# Reshaping a nanobody against an AbiEii/AbiGii family protein

A proline on a target loop stood out at this site, with five nanobody side chains gathered around it. The target was a nucleotidyl transferase of the AbiEii/AbiGii toxin family from Bacillota, or possibly one domain of it. Every structure and every effect on binding described here was computed rather than measured.

Target sequence: MKVQSIERTLADKIFAICDYYLQDNITRHSRHLYDIYKLLPLVPLDDTFKNLILEVRNIRATSPICPSANPNISISKLLRQIVEKQSYKTDYDTLTIGLLDEKIPYNTAITALLEIIKSNIFE

Starting nanobody: QVQLQESGGGLVQAGGSLRLSCAASGSGFTVYGFGWYRQAPGKEREQVAGIYKNGIINYADSVKGRFTISRDNDTVYLQMNSLKPEDTAVYYCAAVVTDYSHPYEDTAYWGQGTQVTVSS

Predicted starting complex, target first:
Amino acid sequence: MKVQSIERTLADKIFAICDYYLQDNITRHSRHLYDIYKLLPLVPLDDTFKNLILEVRNIRATSPICPSANPNISISKLLRQIVEKQSYKTDYDTLTIGLLDEKIPYNTAITALLEIIKSNIFE
Amino acid sequence: QVQLQESGGGLVQAGGSLRLSCAASGSGFTVYGFGWYRQAPGKEREQVAGIYKNGIINYADSVKGRFTISRDNDTVYLQMNSLKPEDTAVYYCAAVVTDYSHPYEDTAYWGQGTQVTVSS
């Protein structure tokens, strides 16, 4: 059950947005930013979630398709770079926004990453 | 569809150096990243180094300052200096290729592995 939980879904999307950033494979993936924004209020960023993140990292640490799960890569640092470089903005403004029923602008959606960074839940 | 060919392994004395290489070949592919992994007997496989398309490089703490990963098109290298007996393992290269739009559908290709043995 917990592997398929809303908490696990949030964790998976945070890893995914970092992995696509590492792989310079942004096109069509900025929807994860919107999904993180919608999921974050539903998930307490507490010790239980931190333990889930550690579990996911242990499972995926040797998977080439999830490089951000490697413990030697800082998720917080990748998220800061994504925010500062606006890596997903063009894809979000041109593709993702058109798929949304509620038009959440990029600048609003990106605040979810800032909240995750401030929480230190990944470090 | 994509084949990875490793070379450069062998037997070396402690303090020595080896250079591993891995060439990706095939048709109609894009490599989004390369990694070097190793597995010693009785231990879990671990990532030694990664090089990603956005220019980021990472290393395991145990090899920082001694190993250098680099990439030339579809070939990835691992320069291993100041080798220690603890570095003895089978070394594998891996590449992430094809459409990365769905993390569960992306494909990792693995090389066959090359033995590195560091004697005292």
């Amino acid at each position: 059950m917990k592997v398929q939980s809303i908490e696990r879904t949030l964790a998976d999307k945070i890893f995914a947005i970092c992995d696509y950033y590492l792989q310079d494979n942004i096109t069509r993936h900025s929807r994860h930013l919107y999904d993180i924004y919608k999921l974050l209020p539903l998930v307490p960023l507490d010790d239980t979630f931190k333990n889930l993140i550690l579990e996911v990292r242990n499972i995926r640490a040797t998977s080439p398709i999830c490089p951000s799960a490697n413990p030697n890569i800082s998720i917080s640092k990748l998220l800061r770079q994504i925010v500062e470089k606006q890596s997903y903005k063009t894809d979000y403004d041109t593709l993702t926004i058109g798929l949304l029923d509620e038009k959440i602008p990029y600048n609003t959606a990106i605040t979810a990453l800032l909240e995750i960074i401030k929480s230190n839940i990944f470090e | 569809q994509v084949q990875l060919q490793e070379s450069g392994g062998g037997l070396v004395q402690a303090g020595g150096s080896l250079r591993l290489s891995c060439a990706a070949s095939g048709s109609g592919f894009t490599v989004y990243g390369f990694g070097w992994y190793r597995q010693a007997p009785g231990k879990e496989r671990e990532q030694v180094a990664g090089i990603y398309k956005n220019g980021i490089i990472n290393y395991a703490d145990s090899v920082k300052g001694r190993f250098t990963i680099s990439r030339d098109n579809d070939t990835v290298y691992l320069q291993m200096n100041s080798l220690k007996p603890e570095d003895t393992a089978v070394y594998y290269c891996a590449a992430v290729v094809t459409d990365y739009s769905h993390p569960y559908e992306d494909t990792a290709y693995w090389g066959q592995g090359t033995q590195v043995t560091v004697s005292s």

Numbering runs sequentially along each chain, not by an antibody scheme. That proline, target Pro64, met the binder's Tyr37, Ala94, Val96, Ala108 and Trp110. Nearby, the binder's CDR2 loop lay against target Leu22, while CDR1 reached target Gln23 and Asn25. All swaps were made in the binder, each trial building on the running best.

## Trial 1: Val96Met, Tyr100Ile and Ala108Phe

Let us begin in CDR3. Val96 rested on target Pro64 and Ile65, Ala108 touched the same proline, and Tyr100 had no steady partner. Together, the swaps were predicted to weaken binding severely and were dropped. The complex could not be modelled reliably. Larger side chains may have crowded the proline, though no single swap could be blamed.

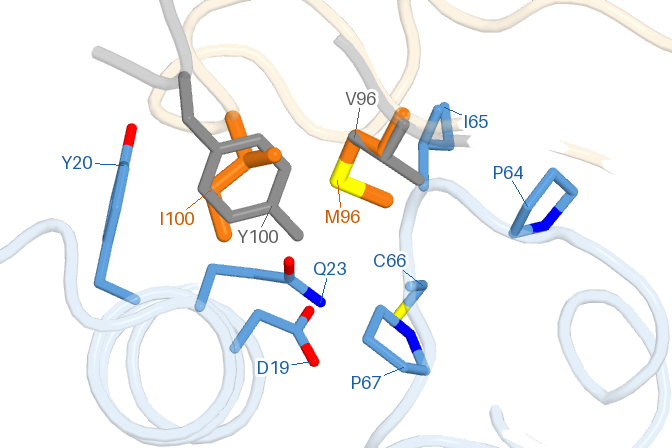
Val96Met and Tyr100Ile are shown with target Tyr20, Gln23, Pro64 and Ile65, with old side chains gray, new ones orange and target residues blue. In every panel, a dashed line is a polar contact in that particular model; the discussion ignores those that don't recur across predictions.

## Trial 2: Ala94Trp and Ser101Thr

Also in CDR3, Ala94 sat against target Pro64, while Ser101 made no lasting contact. This pair was predicted to impair binding greatly, so the starting design stayed. No dependable binding geometry emerged. Tryptophan probably needed far more room than alanine's methyl group had occupied, but it was not tried alone.

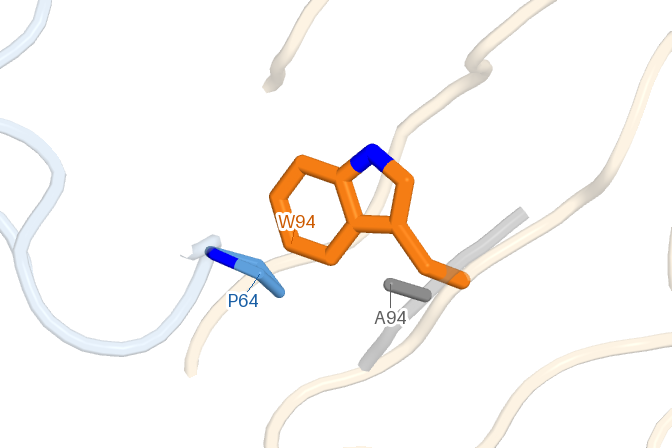
Ala94Trp is shown beside target Pro64.

## Trial 3: Asp106Ser

Asp106, further along CDR3, only grazed target Ile65. Serine was predicted to strengthen binding, and this design became the running best. Ser106 formed a hydrogen bond to target Gln23. The binder's Tyr104 also gained contact with target Thr27 and a backbone hydrogen bond to target His29. A small, neutral hydroxyl may have let the loop settle where a carboxylate was harder to bury.

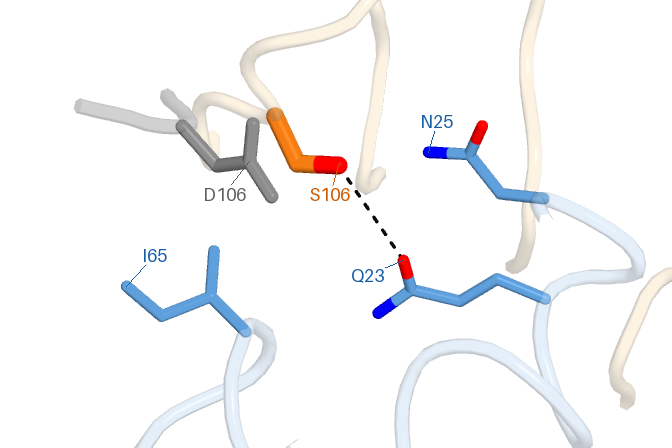
Asp106Ser is shown with target Gln23, Asn25 and Ile65.

## Trial 4: Thr107Ser

Next door, Thr107 brushed target Ile65. Removing its methyl group was predicted to leave binding about the same, and the swap was not kept. Serine touched that residue just as lightly, suggesting that the methyl had contributed little.

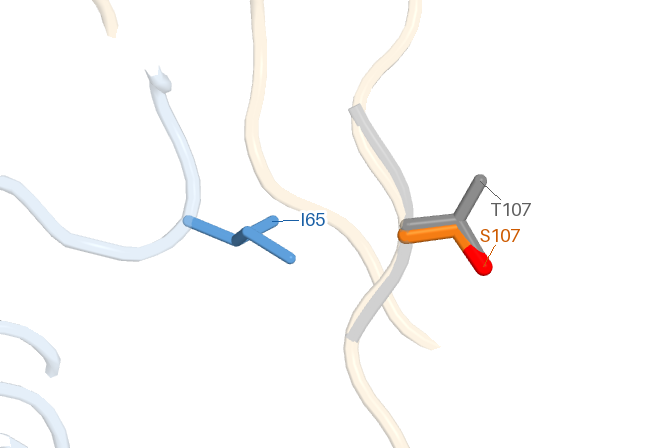
Thr107Ser is shown beside target Ile65.

## Trial 5: Tyr52Ile, Tyr59Trp and Thr107Asp

Now consider CDR2, where Tyr52 lay across target Leu22, Pro67 and Ile73. Tyr59 only skimmed target Asn72, as Thr107 did target Ile65. The combination was predicted to weaken binding sharply and was discarded. With the nanobody's placement uncertain, contacts could not show which swap was responsible.

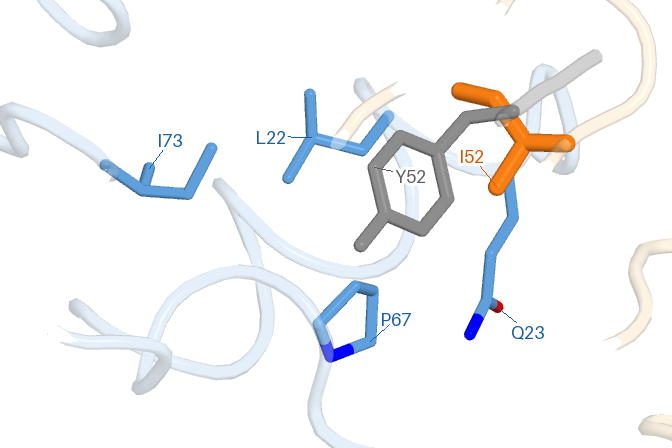
Tyr52Ile is shown with target Leu22, Gln23, Pro67 and Ile73.

## Trial 6: Tyr52Ile

What about replacing only Tyr52, the ring against target Leu22, Pro67 and Ile73? This too was predicted to impair binding severely, leaving the running best unchanged. Again no reliable complex emerged, so this swap alone sufficed for a large loss. Isoleucine is hydrophobic, but its short, branched shape probably could not span the patch as a flat ring did.

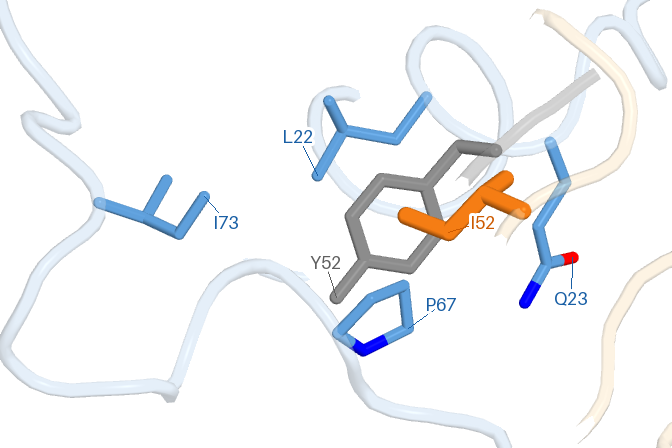
Tyr52Ile is shown among target Leu22, Gln23, Pro67 and Ile73.

## Trial 7: Tyr32Val and Val96Arg

In CDR1, Tyr32 leaned on target Gln23 and Asn25, while Val96 in CDR3 met target Pro64 and Ile65. Predicted binding hardly moved, and neither swap was retained.

Val32 kept only target Gln23. Arg96 touched target Ile65 and hydrogen-bonded to the backbone of target Pro64. Elsewhere, the binder gained contacts with target Tyr20, Asn25 and Ser63, but its Ala108 left the proline. Gains and losses may have cancelled. Notice that a long side chain could fit at position 96.

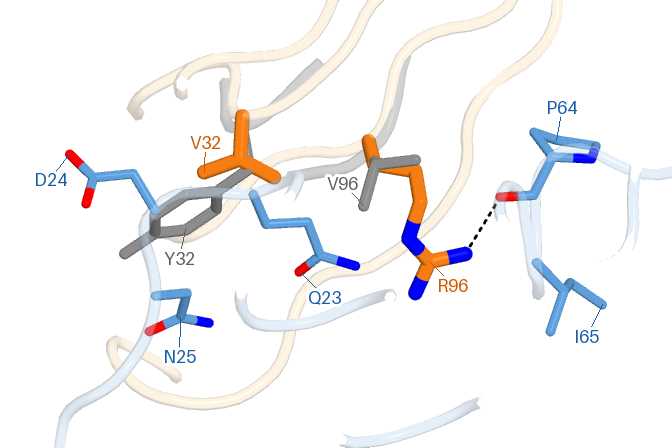
Val96Arg and Tyr32Val are shown with target Gln23, Asn25, Pro64 and Ile65.

## Trial 8: Tyr52Ser and Ala94Met

Tyr52 covered target Leu22, Pro67 and Ile73, and Ala94 adjoined target Pro64. Changing both was predicted to weaken binding drastically, and the variant was set aside. It had no trustworthy placement on the target. Losing the ring, crowding the proline, or both could explain that.

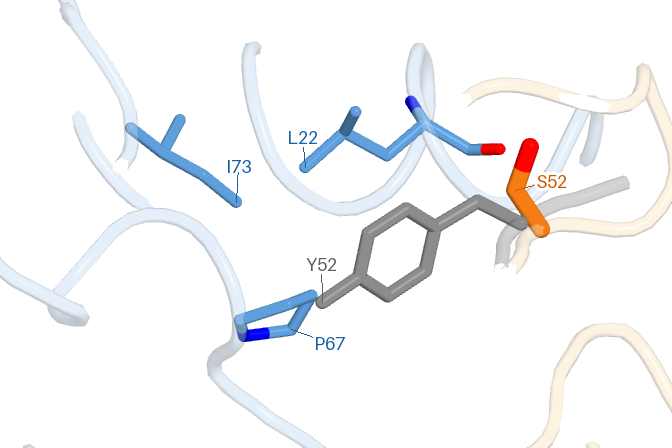
Tyr52Ser is shown with target Leu22, Pro67 and Ile73, with the variant superimposed on the earlier design's pose.

## Trial 9: Ala94Ser

Here Ala94, against target Pro64, acquired a hydroxyl. Binding was predicted to stay essentially level, so alanine remained. Ser94 still met the proline, although the binder lost its hydrogen bonds from Tyr104 to target His29 and from Ser106 to target Gln23. A small residue apparently fitted here, but the contacts did not explain why those losses cost so little.

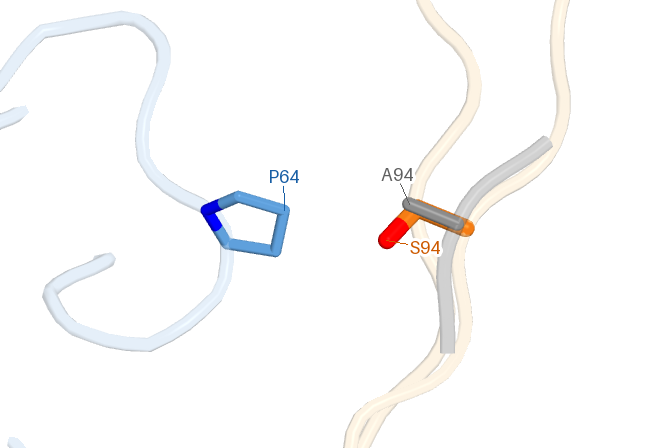
Ala94Ser is shown beside target Pro64.

## Trial 10: Tyr52Phe, Tyr59Leu and Tyr104Gln

Three binder tyrosines changed at once. Tyr52 lay on the hydrophobic patch, Tyr59 grazed target Asn72, and Tyr104 met target Thr27 and Arg28, with a backbone hydrogen bond to target His29. The trio was predicted to impair binding and was not carried forward.

Phe52 and Leu59 preserved the old contacts. Gln104 touched target Arg28 and bonded to target His29, but lost target Thr27. That smaller footprint may have mattered, though so might either of the other swaps.

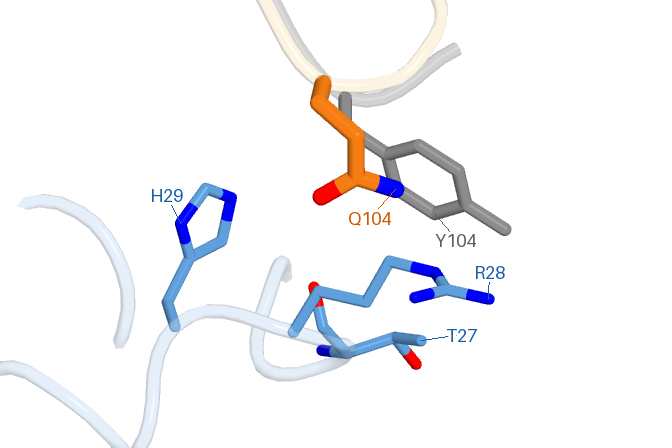
Tyr104Gln is shown with target Thr27, Arg28 and His29.

## Trial 11: Lys53Arg

Lys53 in CDR2 touched target Gln23 and Asp24 and shared a backbone-to-backbone hydrogen bond with target Leu22. Arginine made no appreciable difference to predicted binding, and lysine stayed. All those contacts persisted, plausibly because both side chains are long and positive, and the hydrogen bond used neither.

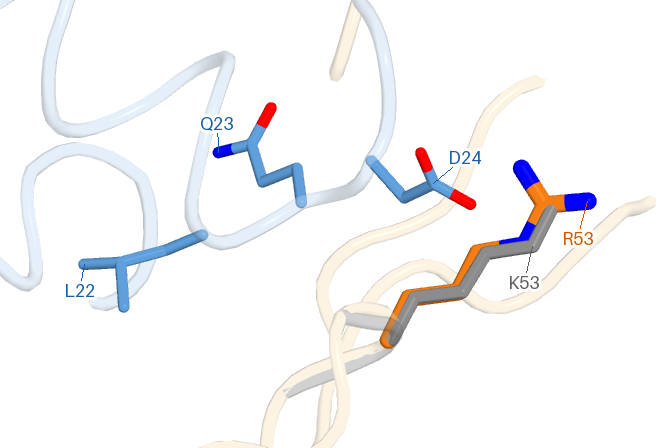
Lys53Arg is shown with target Leu22, Gln23 and Asp24.

## Trial 12: Tyr32Phe, Tyr52Val and Asn54Leu

Tyr32 met target Gln23 and Asn25, and Tyr52 spanned target Leu22, Pro67 and Ile73. Asn54 in CDR2 lay against target Tyr21 and Leu22, hydrogen-bonding to both backbones. These swaps were predicted to weaken binding greatly and were rejected.

Phe32 kept its partners, while Leu54 added target Asp24 but lost both hydrogen bonds. Val52 fell short of target Ile73, which the binder's Asn58 also left for target Asn70. Both the uncovered patch and the missing bonds could have contributed.

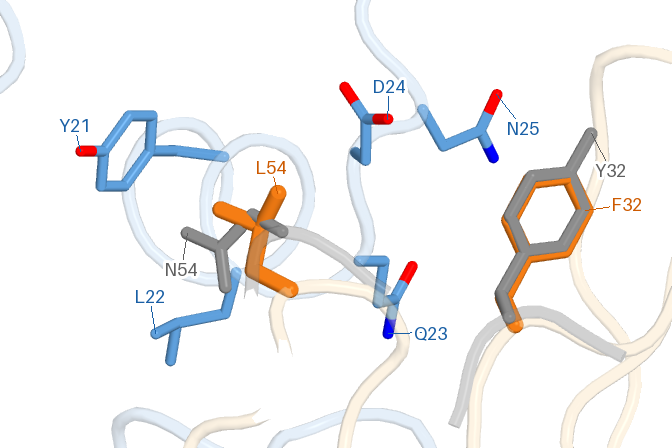
Asn54Leu and Tyr32Phe are shown with target Tyr21 through Asn25.

## Trial 13: Tyr32Glu

This time an acid replaced Tyr32, the ring against target Gln23 and Asn25. The swap was predicted to impair binding, and the running best held. Glu32 retained only target Gln23, and the binder's Ser106 lost its hydrogen bond to that residue. Negative charge may have been unwelcome so near target Asp24.

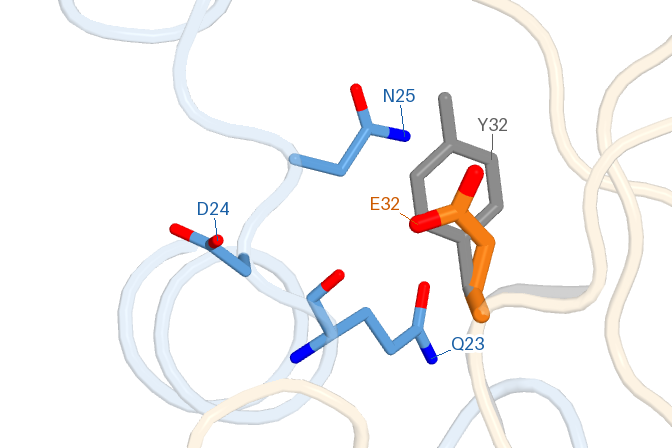
Tyr32Glu is shown with target Gln23, Asp24 and Asn25.

## Trial 14: Asn58Tyr and Thr107Ser

Asn58 in CDR2 rested on target Ile73, while Thr107 scarcely reached target Ile65. The prediction was for much the same binding, so neither swap was adopted. Tyr58 spread over target Asn70, Asn72 and Ile73, but the binder's Tyr52 lost that isoleucine. The new ring may simply have redistributed the packing. Ser107 remained peripheral.

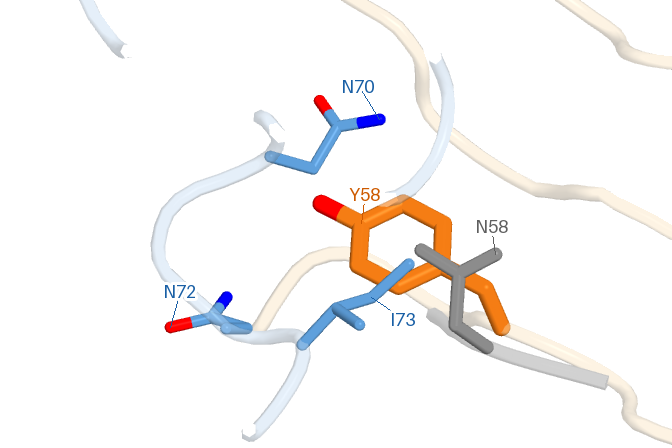
Asn58Tyr is shown with target Asn70, Asn72 and Ile73.

## Trial 15: Tyr32Lys and Asn54Val

Recall that Tyr32 touched target Gln23 and Asn25, and Asn54 bonded to the backbones of target Tyr21 and Leu22. This pair was predicted to improve binding, and both swaps joined Ser106 in the running best.

Lys32 kept target Gln23 and hydrogen-bonded to the backbone of target Asp24. Val54 still touched both old partners, giving up only the bond to target Tyr21. The binder's Tyr104 and Ser106 gained hydrogen bonds to target Asn25. Positive charge plausibly suited the nearby aspartate, and valine its hydrophobic neighbours, but their contributions were not separated.

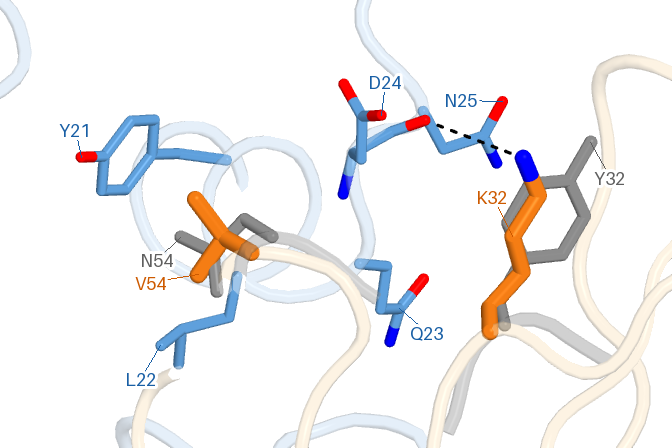
Asn54Val and Tyr32Lys are shown with target Tyr21 through Asn25.

## Trial 16: Asn58Ser and Thr98Ser

Asn58 contacted target Ile73, and Thr98 in CDR3 lightly brushed target Asn25. Two serines left predicted binding about where it was, and they were not kept. Both preserved those contacts, while the binder's Lys32 added target Asn25. Neither position seemed to need the larger side chain.

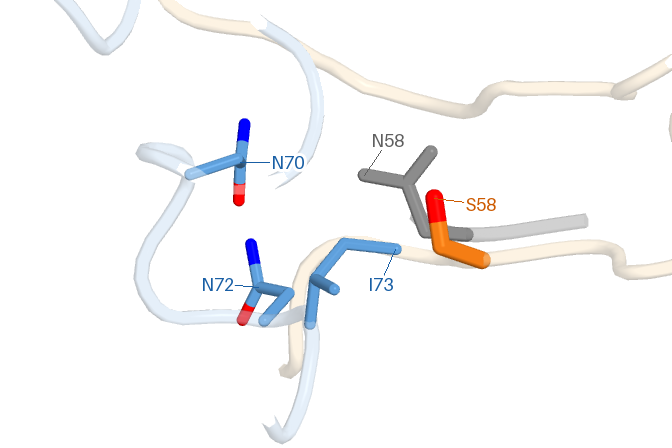
Asn58Ser is shown with target Asn70, Asn72 and Ile73.

## Trial 17: Gly33Asn, Asn58Ser and Thr107Ser

Gly33 in CDR1 had no consistent partner, Asn58 met target Ile73, and Thr107 grazed target Ile65. Together, the swaps were predicted to strengthen binding, and all three entered the running best.

Asn33 now lay against target Gln23, and the serines kept the old contacts. However, the binder lost hydrogen bonds from Tyr59 to target Asn72 and from Tyr104 and Ser106 to target Asn25. The new packing offered a tempting explanation, since both serine swaps had appeared in neutral trials, but Gly33Asn was never tested alone.

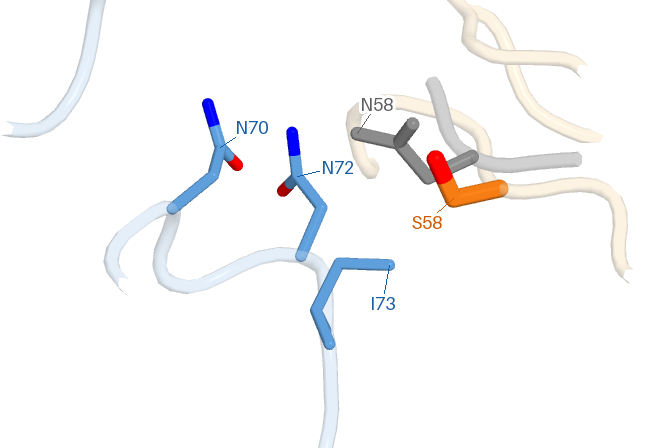
Asn58Ser is shown near target Asn70, Asn72 and Ile73.

## Tyr32Lys, Gly33Asn, Asn54Val, Asn58Ser, Asp106Ser and Thr107Ser together

These six swaps made up the overall best design, and together they were predicted to improve binding greatly over the start.

Final nanobody: QVQLQESGGGLVQAGGSLRLSCAASGSGFTVKNFGWYRQAPGKEREQVAGIYKVGIISYADSVKGRFTISRDNDTVYLQMNSLKPEDTAVYYCAAVVTDYSHPYESSAYWGQGTQVTVSS

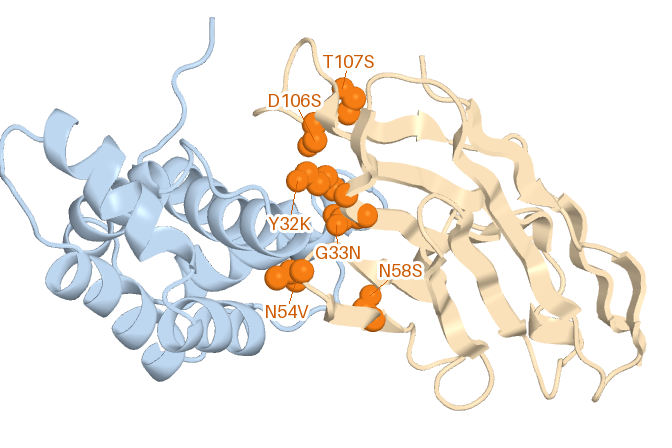
The whole final complex is shown with the target pale blue, the binder pale orange and side chains that differ from the start as orange spheres.

So what did this target want? Around target Pro64, the predictions favored keeping the binder's original cradle of Tyr37, Ala94, Val96, Ala108 and Trp110, with a small side chain at 94. Over target Leu22, Pro67 and Ile73, they favored an aromatic ring at binder position 52, with positions 53 and 54 holding their backbone hydrogen bonds to that leucine.

Along the target's polar stretch from Gln23 to His29, the favored binder combined a positive Lys32, a polar Asn33, an aromatic Tyr104 and a small, neutral Ser106. Of the retained swaps, only Asp106Ser showed a predicted gain on its own. The predictions argued against an acid at binder position 32 or 106 and against losing the ring at 52. Less certainly, because those swaps came in groups, they also argued against bulk at 94 or 108.